# A nanobody against a RusA family endodeoxyribonuclease

A phenylalanine stands at the end of a short helix on the target, a RusA family crossover junction endodeoxyribonuclease from Pricia antarctica. The starting nanobody gathers its CDR2 around this ring, while CDR1 and CDR3 reach a longer helix and nearby loops. All structures and binding effects described here come from computation, and none has been observed experimentally.

Target sequence: MKLTLPLPPSDNERLIVAWRQRRMILSKKYRDYKTTATSIILEQNPALFTQPLFAPTFENQLPIYIIFYLKDKRRDASDMLKCLLDVMKTLIYTDDKWVVPIFVAPYRIDKENPRVEVEISGGKDYI

Starting nanobody: EVQLVESGGGLVQAGGSLRLSCVASGINFDLDFIAWYRQPPGNERDWVATIALGSTKYADSVKGRFTVSRDNAKNTLYLQMNSLEPEDTATYYCWDRDRRIWGQGTLVTVSS

Predicted structure:
Amino acid sequence: MKLTLPLPPSDNERLIVAWRQRRMILSKKYRDYKTTATSIILEQNPALFTQPLFAPTFENQLPIYIIFYLKDKRRDASDMLKCLLDVMKTLIYTDDKWVVPIFVAPYRIDKENPRVEVEISGGKDYI
Amino acid sequence: EVQLVESGGGLVQAGGSLRLSCVASGINFDLDFIAWYRQPPGNERDWVATIALGSTKYADSVKGRFTVSRDNAKNTLYLQMNSLEPEDTATYYCWDRDRRIWGQGTLVTVSS
């Protein structure tokens, strides 16, 4: 499976403080990202409407190969990983505990088309 | 604790319509990835439709007749069923994929 997604929010942009409820909740920026990314993933992989493709375990871990194309040098690409993995959870794989993110190239700059490219190896059994 | 409660089932004549509701009870939460399943008498549960945020998909057997929608303010999903046929007779369940929970089901009976 190969995916091209928009750059996710930074990890510190995923949650906001809900002062009236005295707790952390998902930010509008993350919710909007999740909606967009979910639409892209499902359009390319319609079988995911019924079930995830992977159920990673310690014995059968799931490598995810990642390349970030940044807009400029100001963003730290490592700060985007949490949102990226979270958007795929329960959609592509059942749980992210044994998902192994692997950066396969140096961070790149593409001001015209900032994006993340993800490759997940073929189907594995899941529970 | 979160629970899903279906309602709106009943007896309807062939060609009729029903609207099913799936309400999340307990704490307020988003229903990001919810599906409708149905179980005909004496058969396995069959997938009917999925709503995943802004994306929807339908089983071929219901496409064009059934519409899924969501009201986030009420934590409610709807299944609008039009042009009902006797083969649509089943217990209808909602399924929250993120939480892996089923509702209790609501029975729909379509008579000829």

Residues are numbered sequentially along each chain, without an antibody numbering scheme. Each round edits the template, the best binder so far, and is judged against it.

## CDR2 and the long helix

Round 1 changes Phe29 to Ile and Gly54 to Thr. Phe29 has no steady target contact, and Gly54 only grazes the target's Thr35. Together the edits are predicted to favor binding, and the variant becomes the template. Ile29 stays out of the interface, while Thr54 packs on Thr35, plausibly filling space that glycine leaves empty. Elsewhere, the binder's Leu31 gains contact with the target's Arg31, and its Asp32 loses a salt bridge to the target's Lys34. Neither edit can take sole credit.

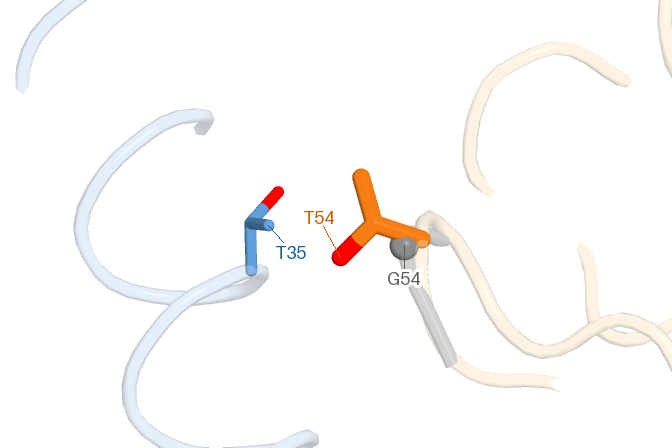
Gly54 to Thr beside the target's Thr35, with the old side chain gray, the new one orange and target residues blue. The close-ups each come from a single predicted structure, whose polar contacts are dashed; the description keeps to bonds found in a majority of the models.

Round 2 changes Thr50 to Arg and Leu53 to Gln. The binder's Thr50 packs on that phenylalanine, the target's Phe49, and hydrogen-bonds to its backbone. Leu53 lies against the target's Lys34, Thr35 and Thr38. In this model, the pair appears to leave the binder far worse at binding, with no reliable pose. Arginine may be too large for threonine's place, and glutamine may pack less well than leucine.

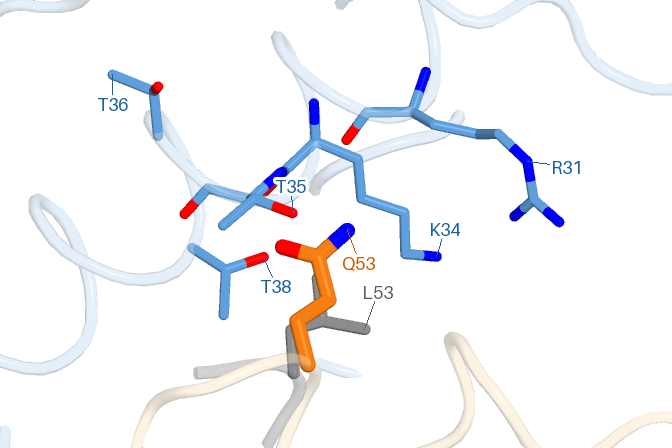
Leu53 to Gln, laid onto the template's pose near the target's Lys34, Thr35 and Thr38.

Round 3 changes Leu53 to Asp and Arg100 to Pro. Leu53 rests on the long helix, and Arg100 just brushes the target's Thr94. The variant loses much of its predicted affinity and cannot be placed confidently. Aspartate might seem a natural partner for Lys34, but leucine probably works here through nonpolar contact, which a short charged group replaces poorly. Proline could also distort CDR3.

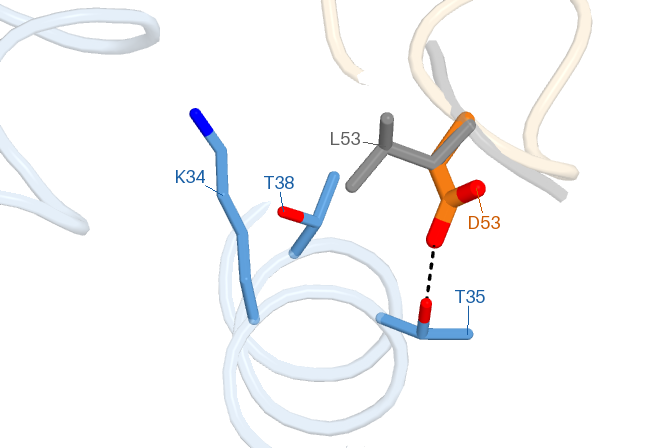
Leu53 to Asp beside the target's Lys34, Thr35 and Thr38.

## CDR3 and the target's backbone

Round 4 changes Leu31 to Glu and Arg97 to Asp. Leu31 packs on the target's Arg31. Arg97 hydrogen-bonds to the backbone of the target's Leu48, Phe49 and Thr90, and packs on Gln51, Pro52 and Thr90. Computed binding worsens sharply, and no dependable pose emerges. Arginine can donate hydrogen bonds to several backbone carbonyls at once, whereas aspartate is short and would likely repel them.

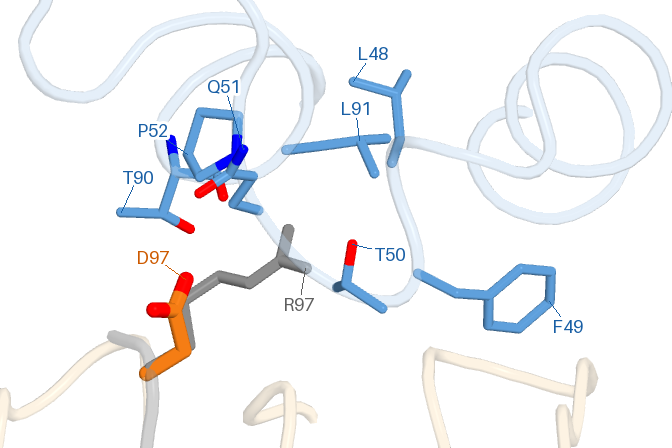
Arg97 to Asp, laid onto the template's pose near the target's Leu48, Phe49, Pro52 and Thr90.

Round 5 changes Ser55 to Ile and Arg97 to His. Ser55 packs on the target's Phe49, and Arg97 makes the backbone bonds just described. These edits strongly disfavor predicted binding, leaving the pose uncertain. Histidine can donate hydrogen bonds but probably lacks the reach, and isoleucine may crowd Phe49.

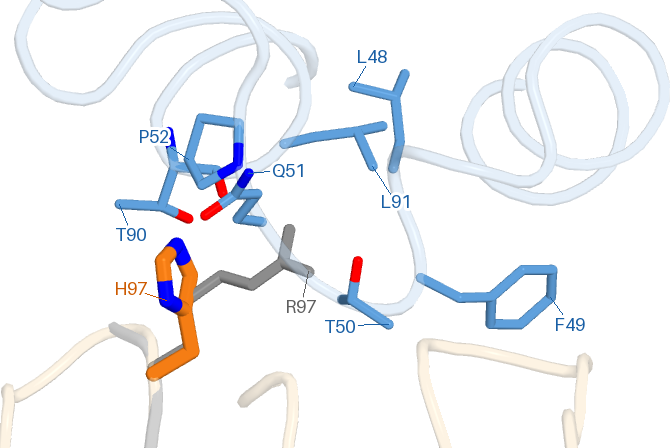
Arg97 to His, laid onto the template's pose near the target's Leu48, Phe49, Pro52 and Thr90.

Round 6 changes Asp30 to Ser, Leu31 to Lys and Arg97 to Lys. Asp30 forms a salt bridge with the target's Arg31, Leu31 packs on the same residue, and Arg97 holds the target's backbone. The modelled binder appears far worse at binding and finds no trustworthy pose. Lysine keeps the charge at position 97 but lacks arginine's broad, flat group of donors. The CDR1 edits also remove an acid and add a positive charge near Arg31, so the cause may be shared.

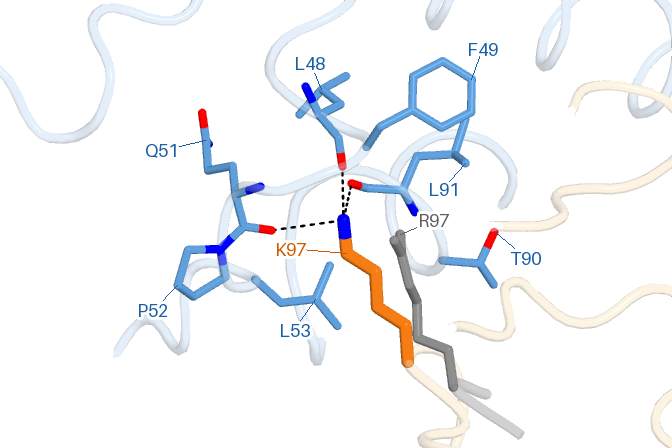
Arg97 to Lys among the target's Leu48, Phe49, Gln51, Pro52 and Thr90.

## CDR1 and its neighbors across the site

Round 7 changes Leu31 to Tyr and Lys57 to Asp. Leu31 packs on the target's Arg31, and Lys57 on its Phe49. The variant loses predicted affinity, so the round 1 template stays. Both new residues keep those contacts, and Tyr31 adds a hydrogen bond to Arg31, but the binder's Asp30 loses its salt bridge. The contacts do not clearly explain the decline.

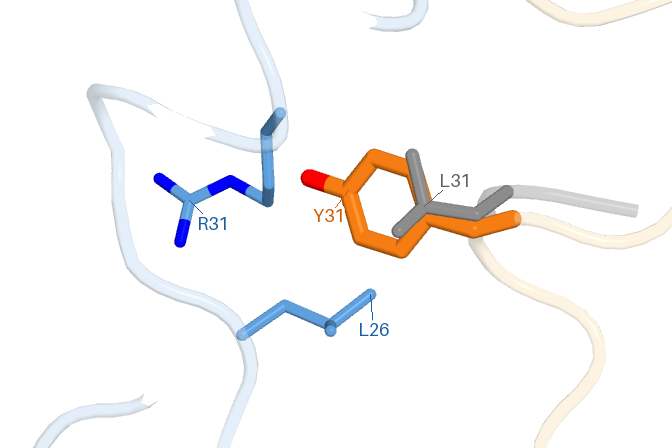
Leu31 to Tyr beside the target's Leu26 and Arg31.

Round 8 changes Phe33 to Tyr and Lys57 to Gly. Phe33 packs on the target's Thr38 and Leu91, and Lys57 on its Phe49. Predicted binding improves, and this becomes the template. Tyr33 keeps the old contacts, reaches the target's Lys34 and Thr90, and hydrogen-bonds to Thr38. Gly57 hardly meets Phe49, but the binder's framework moves in: Trp47 packs on the ring, and Tyr37 bonds to the backbone of the target's Thr50. The gain could come from the new hydroxyl, from room left by the lysine, or both.

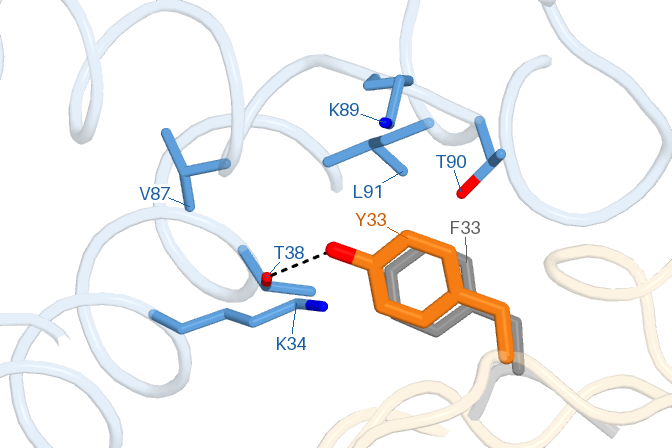
Phe33 to Tyr among the target's Lys34, Thr38, Thr90 and Leu91.

Round 9 changes Tyr33 to Ile and Arg97 to Ile. Tyr33 bridges the target's long helix and Leu91, while Arg97 bonds to its backbone. The combination heavily disfavors modelled binding. Ile33 touches only the target's Leu91, and Ile97 only its Thr90. Isoleucine's side chain cannot form hydrogen bonds, so the lost bonds at position 97 are a likely cause, though this round cannot separate the edits.

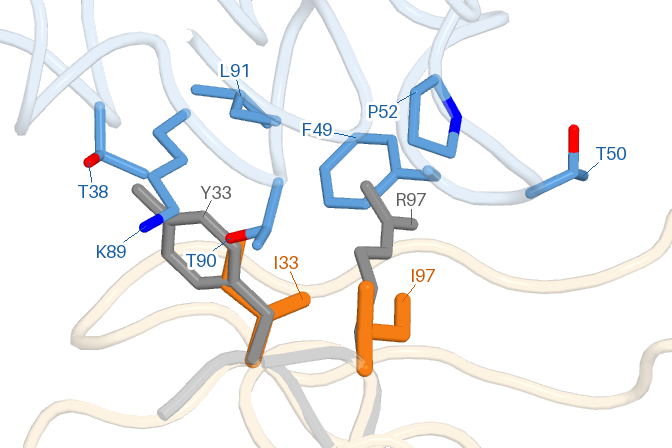
Arg97 to Ile and Tyr33 to Ile near the target's Thr38, Phe49, Pro52, Thr90 and Leu91.

Round 10 changes Thr56 to Ile and Asp98 to Val. Thr56 skims the target's Phe49, and Asp98 packs on and hydrogen-bonds to its Thr90. In this model, the binder appears worse at binding. Ile56 gains no real contact, and Val98 scarcely reaches Thr90. In CDR1, Leu31 leaves the target's Leu26 and Arg31, and Tyr33 loses its hydrogen bond. Removing the polar partner of Thr90 may loosen the fit more widely.

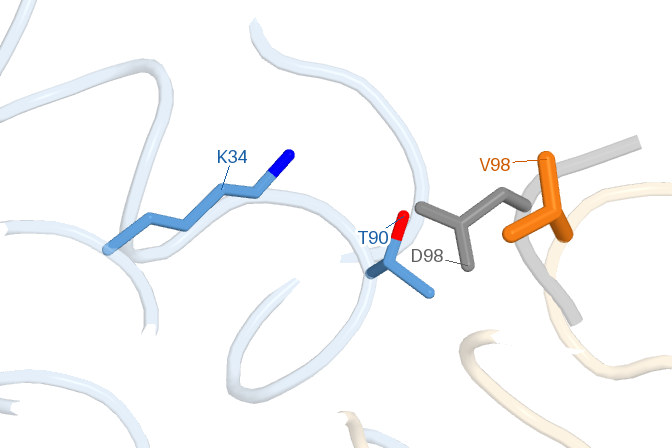
Asp98 to Val near the target's Lys34 and Thr90.

Round 11 changes Asp30 to Pro, Tyr33 to Ser and Thr54 to Ala. On the target, Asp30 pairs with Arg31, Tyr33 spans Lys34, Thr38, Thr90 and Leu91, and Thr54 packs on Thr35. The variant is expected to lose affinity. Pro30 and Ser33 make no lasting contact, and Ala54 only skirts the helix. New polar links, from the binder's Asp32 to Lys34 and its Ser55 to the target's Ser39, apparently fail to repay the lost contacts.

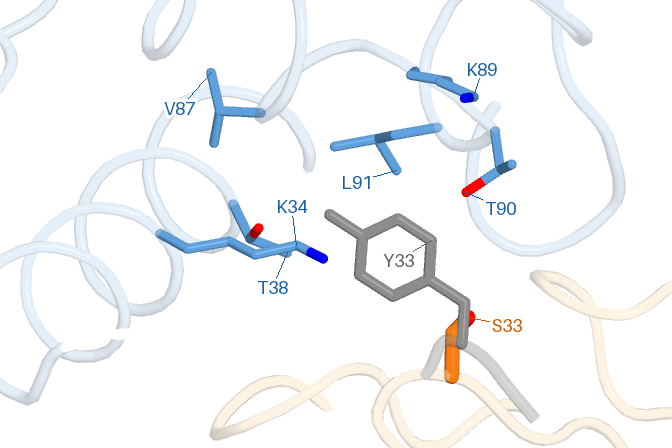
Tyr33 to Ser near the target's Lys34, Thr38, Thr90 and Leu91.

Round 12 changes Asp30 to Glu, Tyr33 to Ile and Ile34 to Val. Asp30 and Tyr33 hold the contacts just described, and Ile34 has no steady target partner. Computed binding improves, and all three edits enter the template. Glu30 and Val34 make no steady contact, Ile33 packs only on the target's Leu91, and the binder's Leu53 regains contact with Thr38 that it lost in round 8. This thinner set of contacts does not explain the gain. It does suggest that the salt bridge and the tyrosine are dispensable, and it points to Arg97 to Ile as the main problem in round 9.

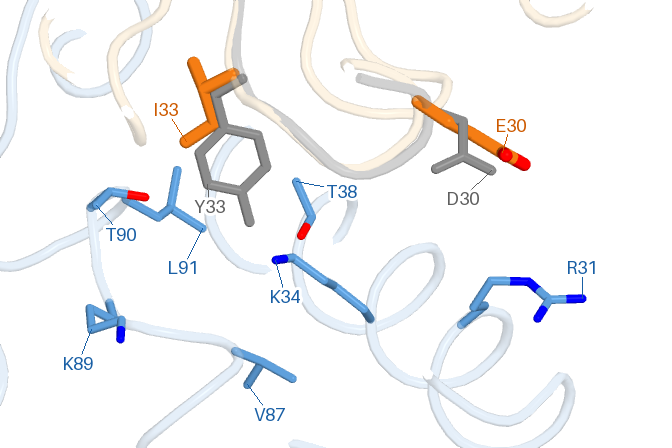
Tyr33 to Ile and Asp30 to Glu near the target's Arg31, Lys34, Thr38 and Leu91.

Round 13 changes Leu31 to Arg and Thr56 to His. Leu31 packs on the target's Leu26 and Arg31, and Thr56 lies at the fringe of its Phe49. The edits are predicted to disfavor binding and are not kept. His56 remains marginal. The new arginine still packs on the target's Arg31 but loses Leu26, and the closeness of like charges probably adds a penalty.

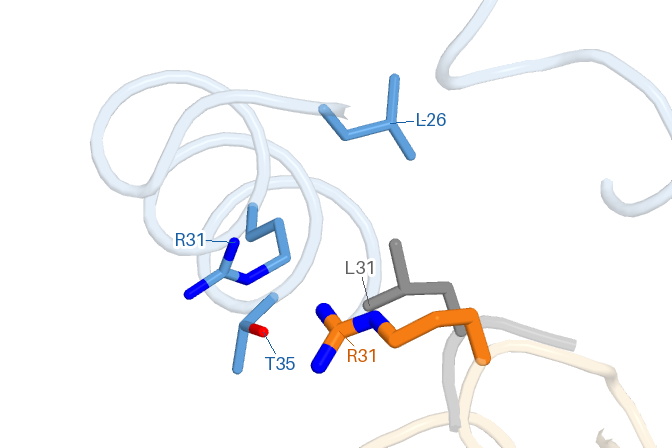
The binder's Leu31 to Arg beside the target's Leu26, Arg31 and Thr35.

## The surroundings of Thr90 and Phe49

Round 14 changes Ile33 to Thr and Arg97 to Lys. Ile33 packs on the target's Leu91, and Arg97 links the backbone of its Leu48, Phe49 and Thr90. The modelled binder appears much worse at binding. Thr33 loses Leu91 and only grazes Thr90. Lys97 bonds to the backbone of the target's Leu48 and Gln51 and packs on the target's Leu53, giving up Phe49 and Thr90. As in round 6, charge alone seems insufficient, although the lost nonpolar contact at position 33 may contribute.

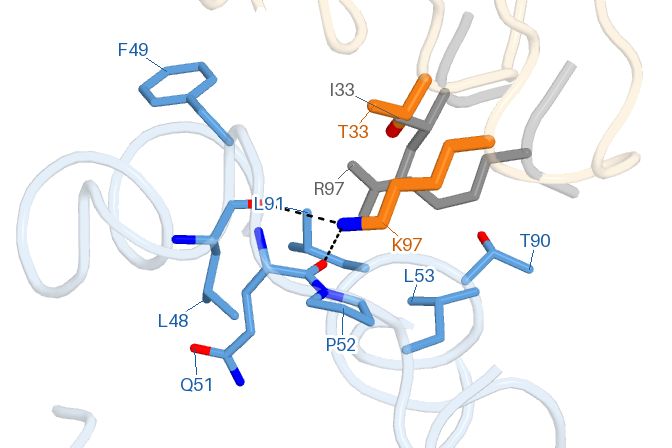
Arg97 to Lys and Ile33 to Thr near the target's Leu48, Gln51, Leu53, Thr90 and Leu91.

Round 15 changes Ser55 to Tyr and Asp98 to Asn. Ser55 packs on the target's Phe49, and Asp98 hydrogen-bonds to its Thr90. Predicted affinity falls steeply. Tyr55 keeps Phe49 and adds packing and a hydrogen bond with the target's Ser39, but the binder's Thr54 comes away from Thr35. Asn98 touches Thr90 without the hydrogen bond. The large ring may displace CDR2, and the neutral amide may be a poorer partner for Thr90.

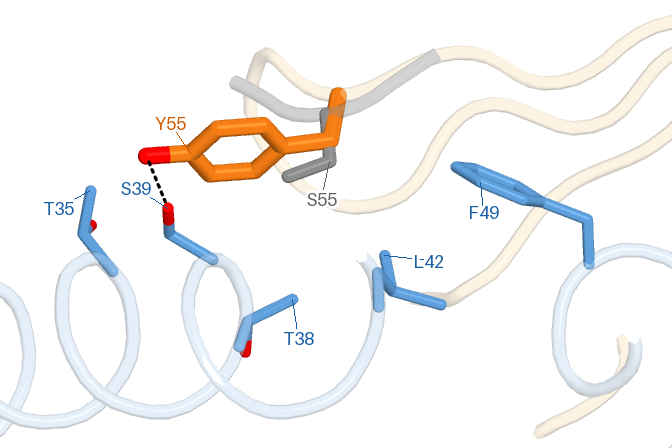
Ser55 to Tyr near the target's Thr35, Ser39 and Phe49.

Round 16 changes Leu31 to Ile, Thr50 to Ser and Ser55 to Gly. Leu31 packs on the target's Leu26 and Arg31, while the binder's Thr50 and Ser55 both touch Phe49. Computed binding worsens greatly, with no convincing pose. Each edit looks mild, but together they trim the surface around Phe49 and reshape a CDR1 contact, which may be more than the fit tolerates.

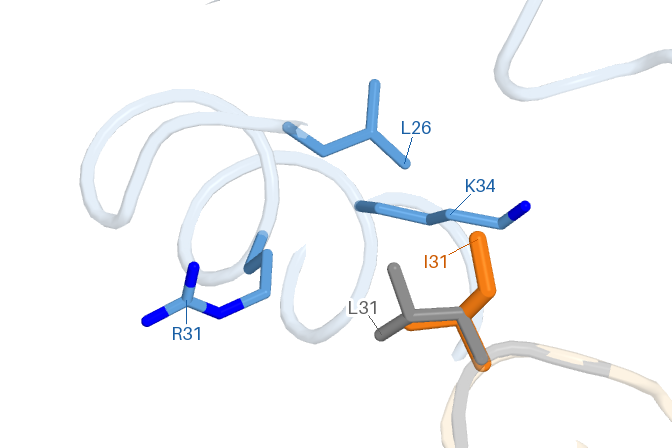
Leu31 to Ile, laid onto the template's pose near the target's Leu26, Arg31 and Lys34.

## The interface as a whole

The best design is the round 12 template, which differs from the start by Phe29 to Ile, Asp30 to Glu, Phe33 to Ile, Ile34 to Val, Gly54 to Thr and Lys57 to Gly. It is predicted to bind far better than the starting nanobody, with a confidently modelled interface.

Its sequence: EVQLVESGGGLVQAGGSLRLSCVASGINIELDIVAWYRQPPGNERDWVATIALTSTGYADSVKGRFTVSRDNAKNTLYLQMNSLEPEDTATYYCWDRDRRIWGQGTLVTVSS

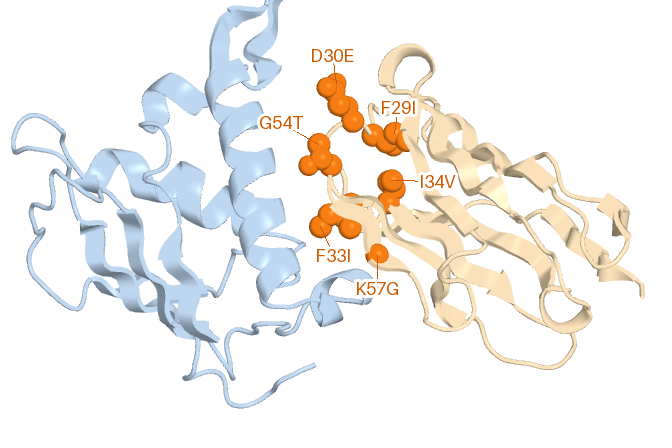
The final complex, with the target pale blue, the binder pale orange and the side chains that differ from the start as orange spheres.

The predictions favor a binder that meets the target's backbone at Leu48, Phe49 and Thr90 with arginine at position 97. Every variant replacing it fares far worse, even with lysine, though each carries other edits too. Beside it, they favor Asp98 for the hydrogen bond to Thr90, and the binder's Arg100 adds a bond to the backbone of the target's Thr94.

Around the target's Phe49, they favor the binder's small, polar Thr50 and Ser55, supported by the framework's Trp47 and Tyr37, while position 57 can be as small as glycine. Along the target's long helix, they favor moderately sized, uncharged residues: Leu31 against Leu26 and Arg31, Leu53 against Lys34, Thr35 and Thr38, and Thr54 against Thr35. Position 33 appears to need enough nonpolar surface to reach the target's Leu91, which isoleucine, phenylalanine and tyrosine all supply.

The predictions argue against charges at binder positions 31 and 53, small polar residues at 33, and either enlarging or trimming 50 and 55. Because all edits come in combination, these preferences remain inferences. Extra hydrogen bonds and salt bridges are a poor guide here when they come at the cost of the existing fit.